Q: The target is ribonuclease VapC: MQTIQVLIDSDALVARFYPKDPHHQRVLELFSQLEEEEQTLVTTSLVVVEVATVLSHRSGQDIVRAFLDRIDEAELSIIHIDVAFQQQALQIFREQAARGTSVTDCANVAMMRRFAIPQIFSFDKVYPKHFELQAIT

The starting minibinder is: MSFEELYRELERLFREGRFRAIREAFKNFFAYLQEEYGKSDEFVEKLVEYQKLKRFFRRLIAKALQ

In silico complex, binder last:
Amino acid sequence: MQTIQVLIDSDALVARFYPKDPHHQRVLELFSQLEEEEQTLVTTSLVVVEVATVLSHRSGQDIVRAFLDRIDEAELSIIHIDVAFQQQALQIFREQAARGTSVTDCANVAMMRRFAIPQIFSFDKVYPKHFELQAIT
Amino acid sequence: MSFEELYRELERLFREGRFRAIREAFKNFFAYLQEEYGKSDEFVEKLVEYQKLKRFFRRLIAKALQ
């Protein structure tokens, strides 16, 4: 049975690449477990943009350059968000009422629904709480 | 290009020690998969096959560089 098994959210990638993040060690352990299990991992082009922006704000451009170099060589595939998919993400964002939910979160929800992805790697409670999606923490 | 053709090219590049070219080949092939299959019912199957192949060569390269 062929499936995409995990969508990687921005907070997990930020935690992976920012050693001072309180989740840094937890995230390294979880990524190691996913690799040992040979899980099929994806993220989105919106997540990559968000991670680069957050890392720039928190640490500056040196870590951003390291992130951008490594994400090209990483084991996960970056699914490009096209116009139609962006419109689906924005529609979800328009309809939801949870304060603090980002457009990137809604794009993740749309992606998980489109490809029947069973889990998201995220510490954000919006996924199980408001979208009934399972999160790895 | 097919997965069989990709595999033969990657194997040749690996024997030649051209590891950066392997990474470029995967990058180019994934762009092709998204362009051709991104809206197709076959995309998930292609992506899973792609990631399995990519993981295999990444581990081979890592071992060769030890």
């Amino acid at each position: 049975m062929q499936t995409i098994q995990v969508l990687i959210d921005s907070d997990a990638l930020v935690a992976r690449f920012y050693p001072k993040d309180p989740h840094h060690q937890r995230v390294l352990e979880l990524f190691s477990q996913l690799e040992e299990e040979e899980q099929t991992l994806v993220t989105t082009s919106l997540v990559v943009v968000e991670v680069a922006t957050v890392l720039s704000h928190r640490s500056g451009q040196d870590i951003v350059r390291a992130f951008l170099d490594r994400i090209d060589e990483a084991e996960l595939s970056i699914i490009h968000i096209d116009v139609a998919f962006q419109q689906q993400a924005l529609q979800i964002f328009r309809e939801q009422a949870a304060r603090g939910t980002s457009v990137t979160d809604c794009a993740n929800v749309a992606m998980m629904r489109r490809f029947a992805i069973p889990q998201i790697f995220s510490f954000d409670k919006v996924y199980p709480k408001h979208f009934e999606l399972q999160a790895i923490t | 290009m097919s997965f069989e053709e990709l595999y033969r090219e990657l194997e040749r590049l690996f024997r030649e020690g051209r590891f950066r070219a392997i990474r470029e080949a995967f990058k180019n092939f994934f762009a092709y998969l998204q362009e051709e299959y991104g809206k197709s019912d076959e995309f998930v199957e292609k992506l899973v096959e792609y990631q399995k192949l990519k993981r295999f060569f990444r581990r081979l390269i890592a071992k060769a560089l030890q």

A: All structures and binding effects described here come from computational prediction, not from laboratory measurement.

Q: The first round is R23L, at a binder arginine that rests against the target's E73. Tell me whether the variant gains or loses affinity.

A: It is predicted to gain affinity and becomes the current lead. Leucine still rests on E73, while the binder's K54 and R58 gain hydrogen bonds to target S77 and the E73 backbone, respectively. Position 23 seems to need packing more than charge.

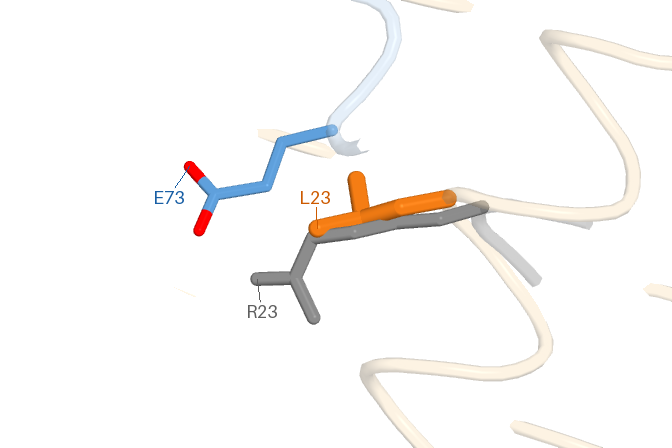
R23L beside target E73, with the old side chain gray, the new one orange and target residues blue. Throughout, dashed lines are the polar contacts of just the one model drawn; some don't hold up in repeat predictions, and the text doesn't count them.

Q: Binder V48 touches target Q2, R55 forms a salt bridge with target E35, and R59 pairs with both E35 and E38. Would V48L/R55K/R59Y hurt binding?

A: Yes, it's predicted to hurt badly, so the lead stands. No reliable bound arrangement emerges. Disrupting the salt bridges is a plausible cause, but the edits' effects can't be separated.

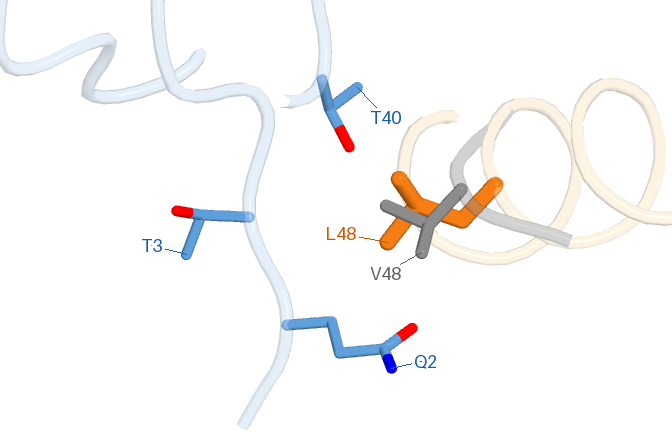
V48L with target Q2, T3 and T40.

Q: Would V48E, replacing only that valine next to target Q2, be a step backward?

A: Yes, modelled binding worsens sharply. Glutamate still touches Q2, but the binder's Q34 and K54 each lose a hydrogen bond. A charge may be poorly tolerated where a small nonpolar side chain fits.

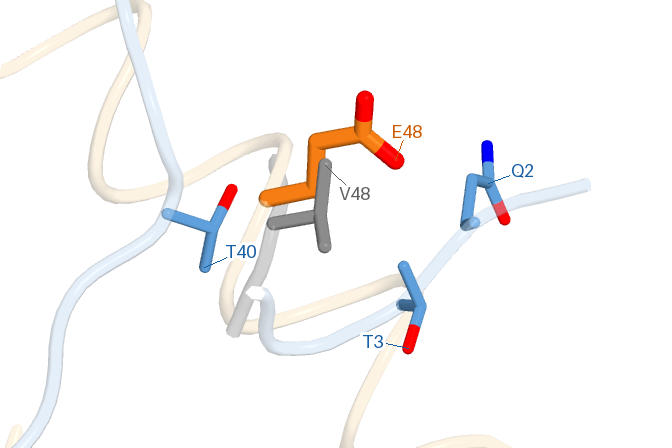
V48E with target Q2, T3 and T40.

Q: Binder Q34 hydrogen-bonds to the target backbone at I78 and H80 and leans on I79. Does Q34M gain or lose affinity?

A: It loses predicted affinity. Methionine keeps the I79 contact but has no amide to make those hydrogen bonds, which probably explains the loss.

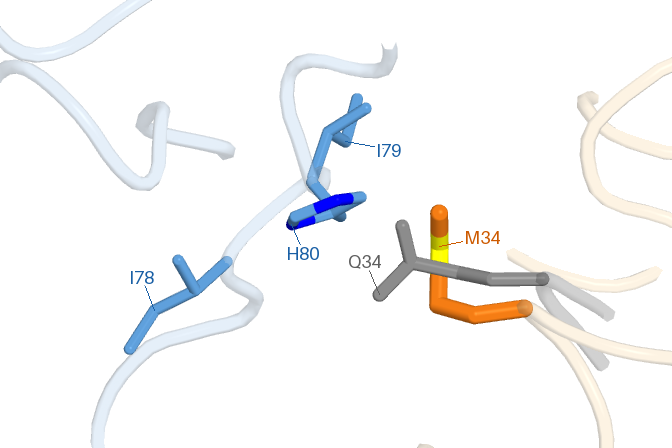
Q34M with target I78, I79 and H80.

Q: Besides pairing with target E35, binder R55 lies against E38 and hydrogen-bonds to the Q39 backbone. Would R55H hurt how the binder sticks?

A: Yes, it's expected to hurt a great deal. Histidine only grazes Q39, and the binder's R59 also loses its salt bridge to E35. Shorter and mostly uncharged, histidine seems a poor match for this acidic patch.

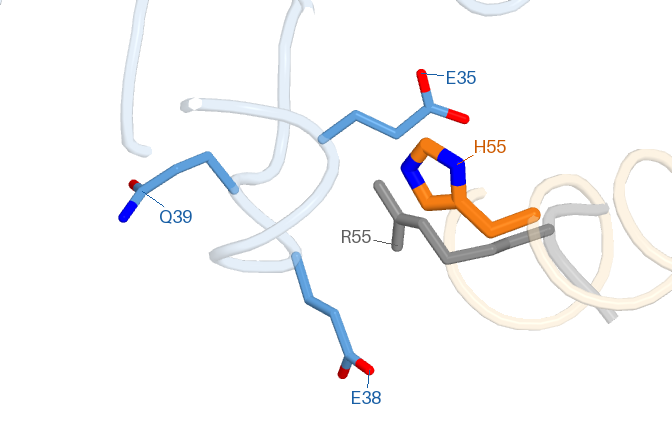
R55H with target E35, E38 and Q39.

Q: S40, in a binder loop, has no lasting contact with the target. Would S40T be a step backward?

A: Yes, computed binding worsens. Threonine hydrogen-bonds to target H80 and D82 and meets F85 and F115, but the binder shifts, and its L23 and K27 lose their hold on target E73 and D72. That loss may outweigh the new contacts.

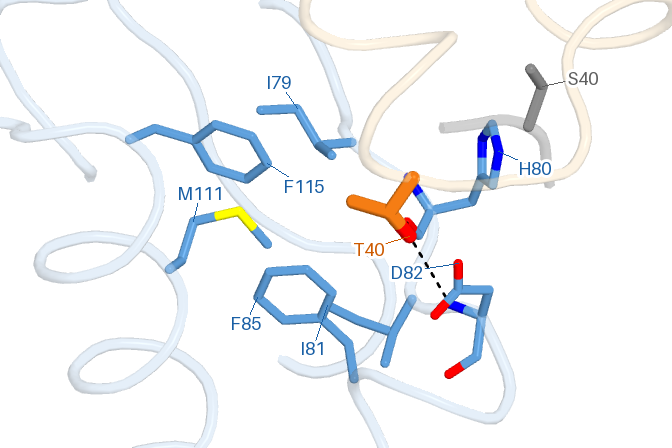
S40T with target residues including H80, D82, F85 and F115.

Q: Binder L47 nestles against target I4 and V42. Tell me whether L47Y gains or loses affinity.

A: It loses affinity in the prediction. Tyrosine keeps both contacts, reaches target T40, L41 and S77, and hydrogen-bonds to the backbone of the latter two. These added contacts don't explain the loss.

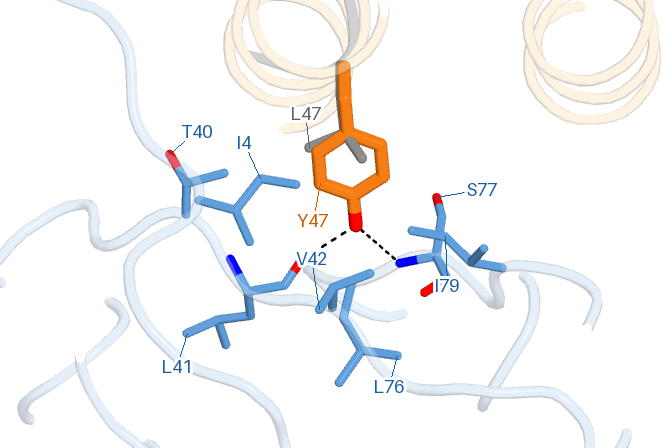
L47Y with target residues including I4, T40, L41, V42 and S77.

Q: Binder Q51 touches target T40 and hydrogen-bonds to S77 and the L41 backbone. Would Q51F hurt?

A: Yes, severely, according to the prediction, which finds no dependable placement for the binder. Phenylalanine cannot make those hydrogen bonds, and its ring may be too bulky here.

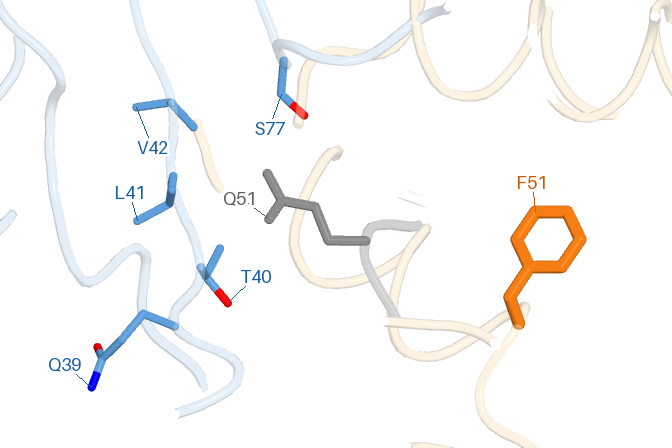
Q51F with target Q39, T40, L41, V42 and S77.

Q: The current lead still carries only R23L. Its F30 lies on target S77 and I78, its S40 has no stable partner, and its K54 hydrogen-bonds to target S77 and the A74 backbone. Would F30E/S40T/K54R be a step backward?

A: No, a predicted step forward, and all three edits join the lead. Glutamate hydrogen-bonds to S77 and the I78 backbone, arginine keeps lysine's hydrogen bonds, and threonine just brushes target F115. A polar partner may suit this stretch of target loop, but no single edit can be credited, and S40T alone is unfavorable.

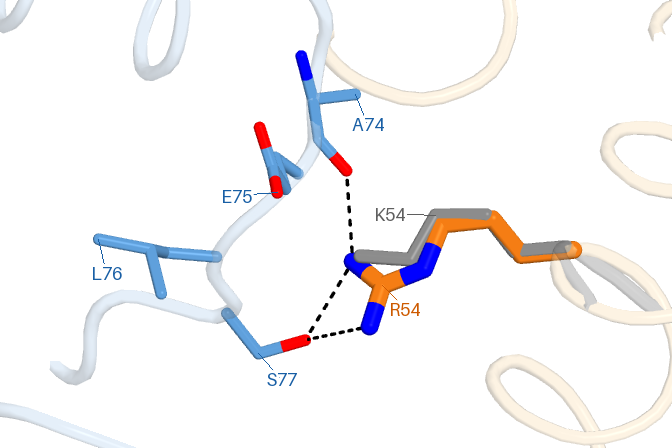
K54R with target A74, E75, L76 and S77.

Q: E30Y replaces that new glutamate, the partner of target S77 and I78. Does affinity rise or fall?

A: It is predicted to fall. Tyrosine keeps the I78 backbone bond and touches target A74, but loses the hydrogen bond to S77. As with S40T alone, the binder slips away from target D72 and E73, which may be the real cost.

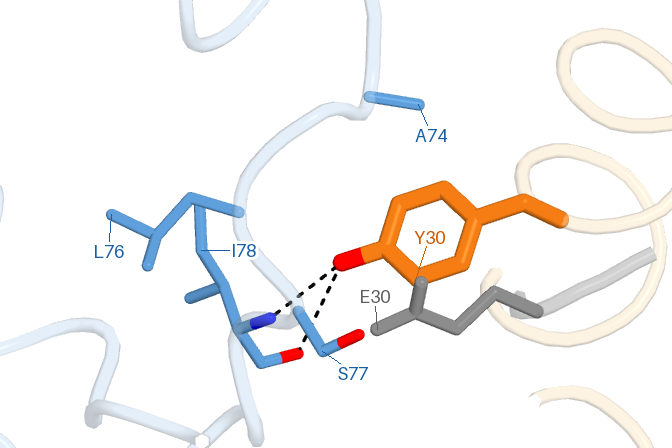
E30Y with target A74, L76, S77 and I78.

Q: Binder Q34 bonds to the target backbone at I78 and H80, V44 sits against target T3, I4 and F115, and E45 hardly reaches target Q2. Would Q34N/V44I/E45A hurt?

A: Yes, it's predicted to hurt greatly. Asparagine keeps both backbone bonds, isoleucine keeps I4 and F115 but loses T3, and alanine makes no lasting contact. Such modest changes don't account for so large a drop.

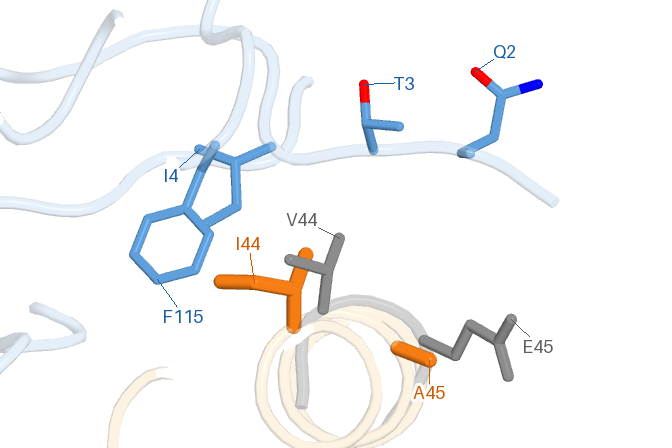
V44I/E45A with target Q2, T3, I4 and F115.

Q: Would E30R/E45V/R55N be a step backward? Binder E30 holds target S77 and I78, E45 skims target Q2, and R55 engages target E35, E38 and Q39.

A: Yes, modelled binding is far worse, with no trustworthy complex to inspect. Losing R55 is a reasonable suspect given R55H, though the charge reversal at position 30 could also matter.

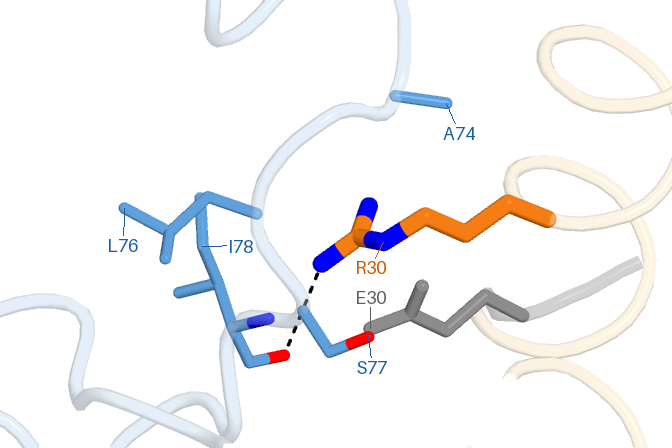
E30R with target A74, L76, S77 and I78.

Q: In the binder's loop, K39 forms a salt bridge with target D82, bonds to the H80 backbone and touches F85 and F115. Binder T40 grazes F115, and R55 still faces the acidic patch. Tell me whether K39Y/T40W/R55K gains or loses affinity.

A: It is expected to lose a great deal, and the binder's placement becomes uncertain. Two large rings may crowd the loop, or lysine may fail to reproduce arginine's bonding.

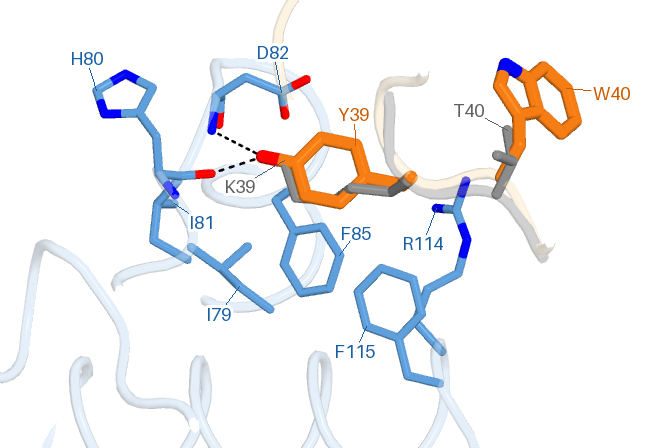
K39Y/T40W with target residues including H80, D82, F85 and F115.

Q: Would K39L alone hurt, replacing that lysine beside target H80, D82, F85 and F115?

A: No, it's predicted to help, and it enters the current lead. Leucine settles against target I79, D82 and F85, while binder D41 gains a salt bridge to target R114. Nonpolar packing and the new charge pair apparently more than repay lysine's lost bonds.

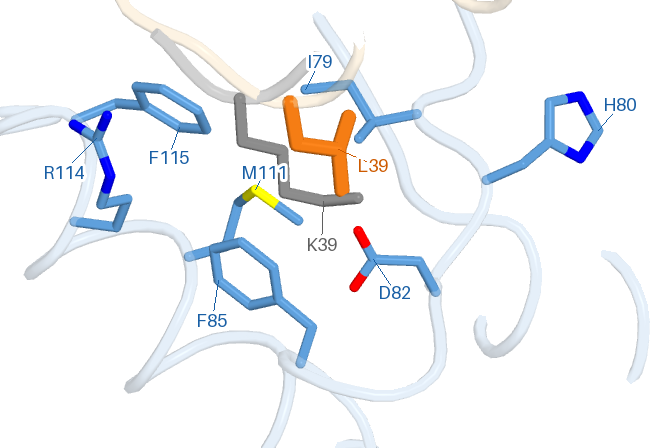
K39L with target residues including I79, D82, F85 and R114.

Q: Binder E45 now touches target M1, E30 bonds to target S77 and I78, and Q51 bonds to target L41 and S77. Would E30H/E45W/Q51L be a step backward?

A: Yes, computed binding worsens. Histidine keeps S77 but loses the I78 bond, tryptophan finds no stable partner, and leucine touches target T40 without either of glutamine's hydrogen bonds. Binder R54 also lets go of S77. The thinner hydrogen-bond network is the likely reason.

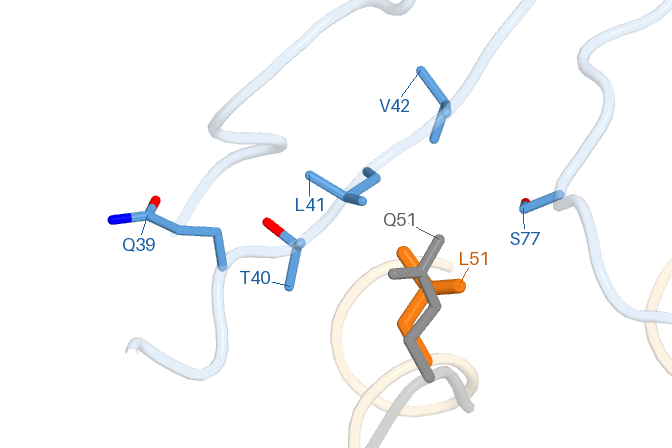
Q51L with target Q39, T40, L41, V42 and S77.

Q: E45K reverses the charge on the binder residue touching target M1. Does it gain or lose affinity?

A: Neither; predicted affinity is about the same, so the lead keeps E45. Lysine makes no lasting contact, suggesting that touching M1 contributes little.

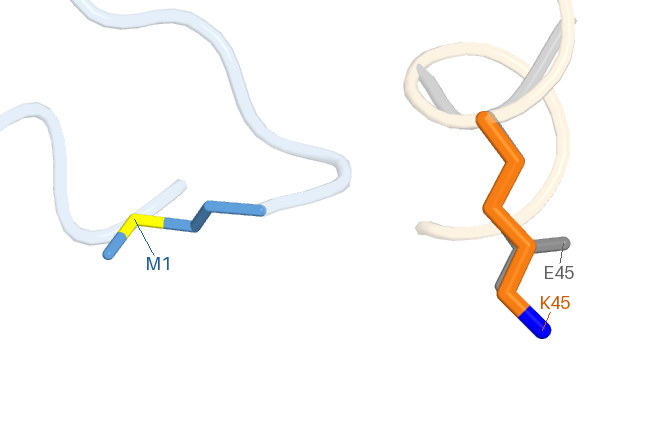
E45K with target M1.

Q: Which design is best overall?

A: The one carrying R23L/F30E/K39L/S40T/K54R, which is predicted to bind far better than the start, with a confidently modelled interface. Its sequence is: MSFEELYRELERLFREGRFRAILEAFKNFEAYLQEEYGLTDEFVEKLVEYQKLRRFFRRLIAKALQ

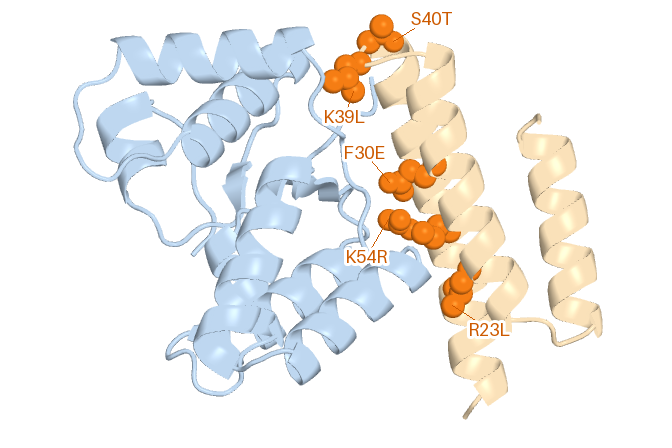
The whole final complex, with the target pale blue, the binder pale orange and side chains that differ from the start as orange spheres.

Q: What does this target want from a binder?

A: The predictions favor hydrogen-bonding side chains at binder E30, Q34, Q51 and R54, which engage target S77 and the backbone at L41, A74, I78 and H80. They favor arginine at binder position 55, working alongside R59 against target E35 and E38. Further salt bridges link binder R20, K27 and D41 to target E73, D72 and R114, respectively.

For packing, they favor moderate nonpolar side chains: binder L23 on target E73, L39 on target I79 and F85, and V44 and V48 near the target's N-terminus. Binder position 45 appears indifferent to the sign of its charge.

They disfavor glutamate at binder position 48, histidine at 55, tyrosine at 30 or 47, and nonpolar replacements for Q34 or Q51. Extra contacts alone do not ensure better predicted binding, particularly when the binder shifts off target D72 and E73.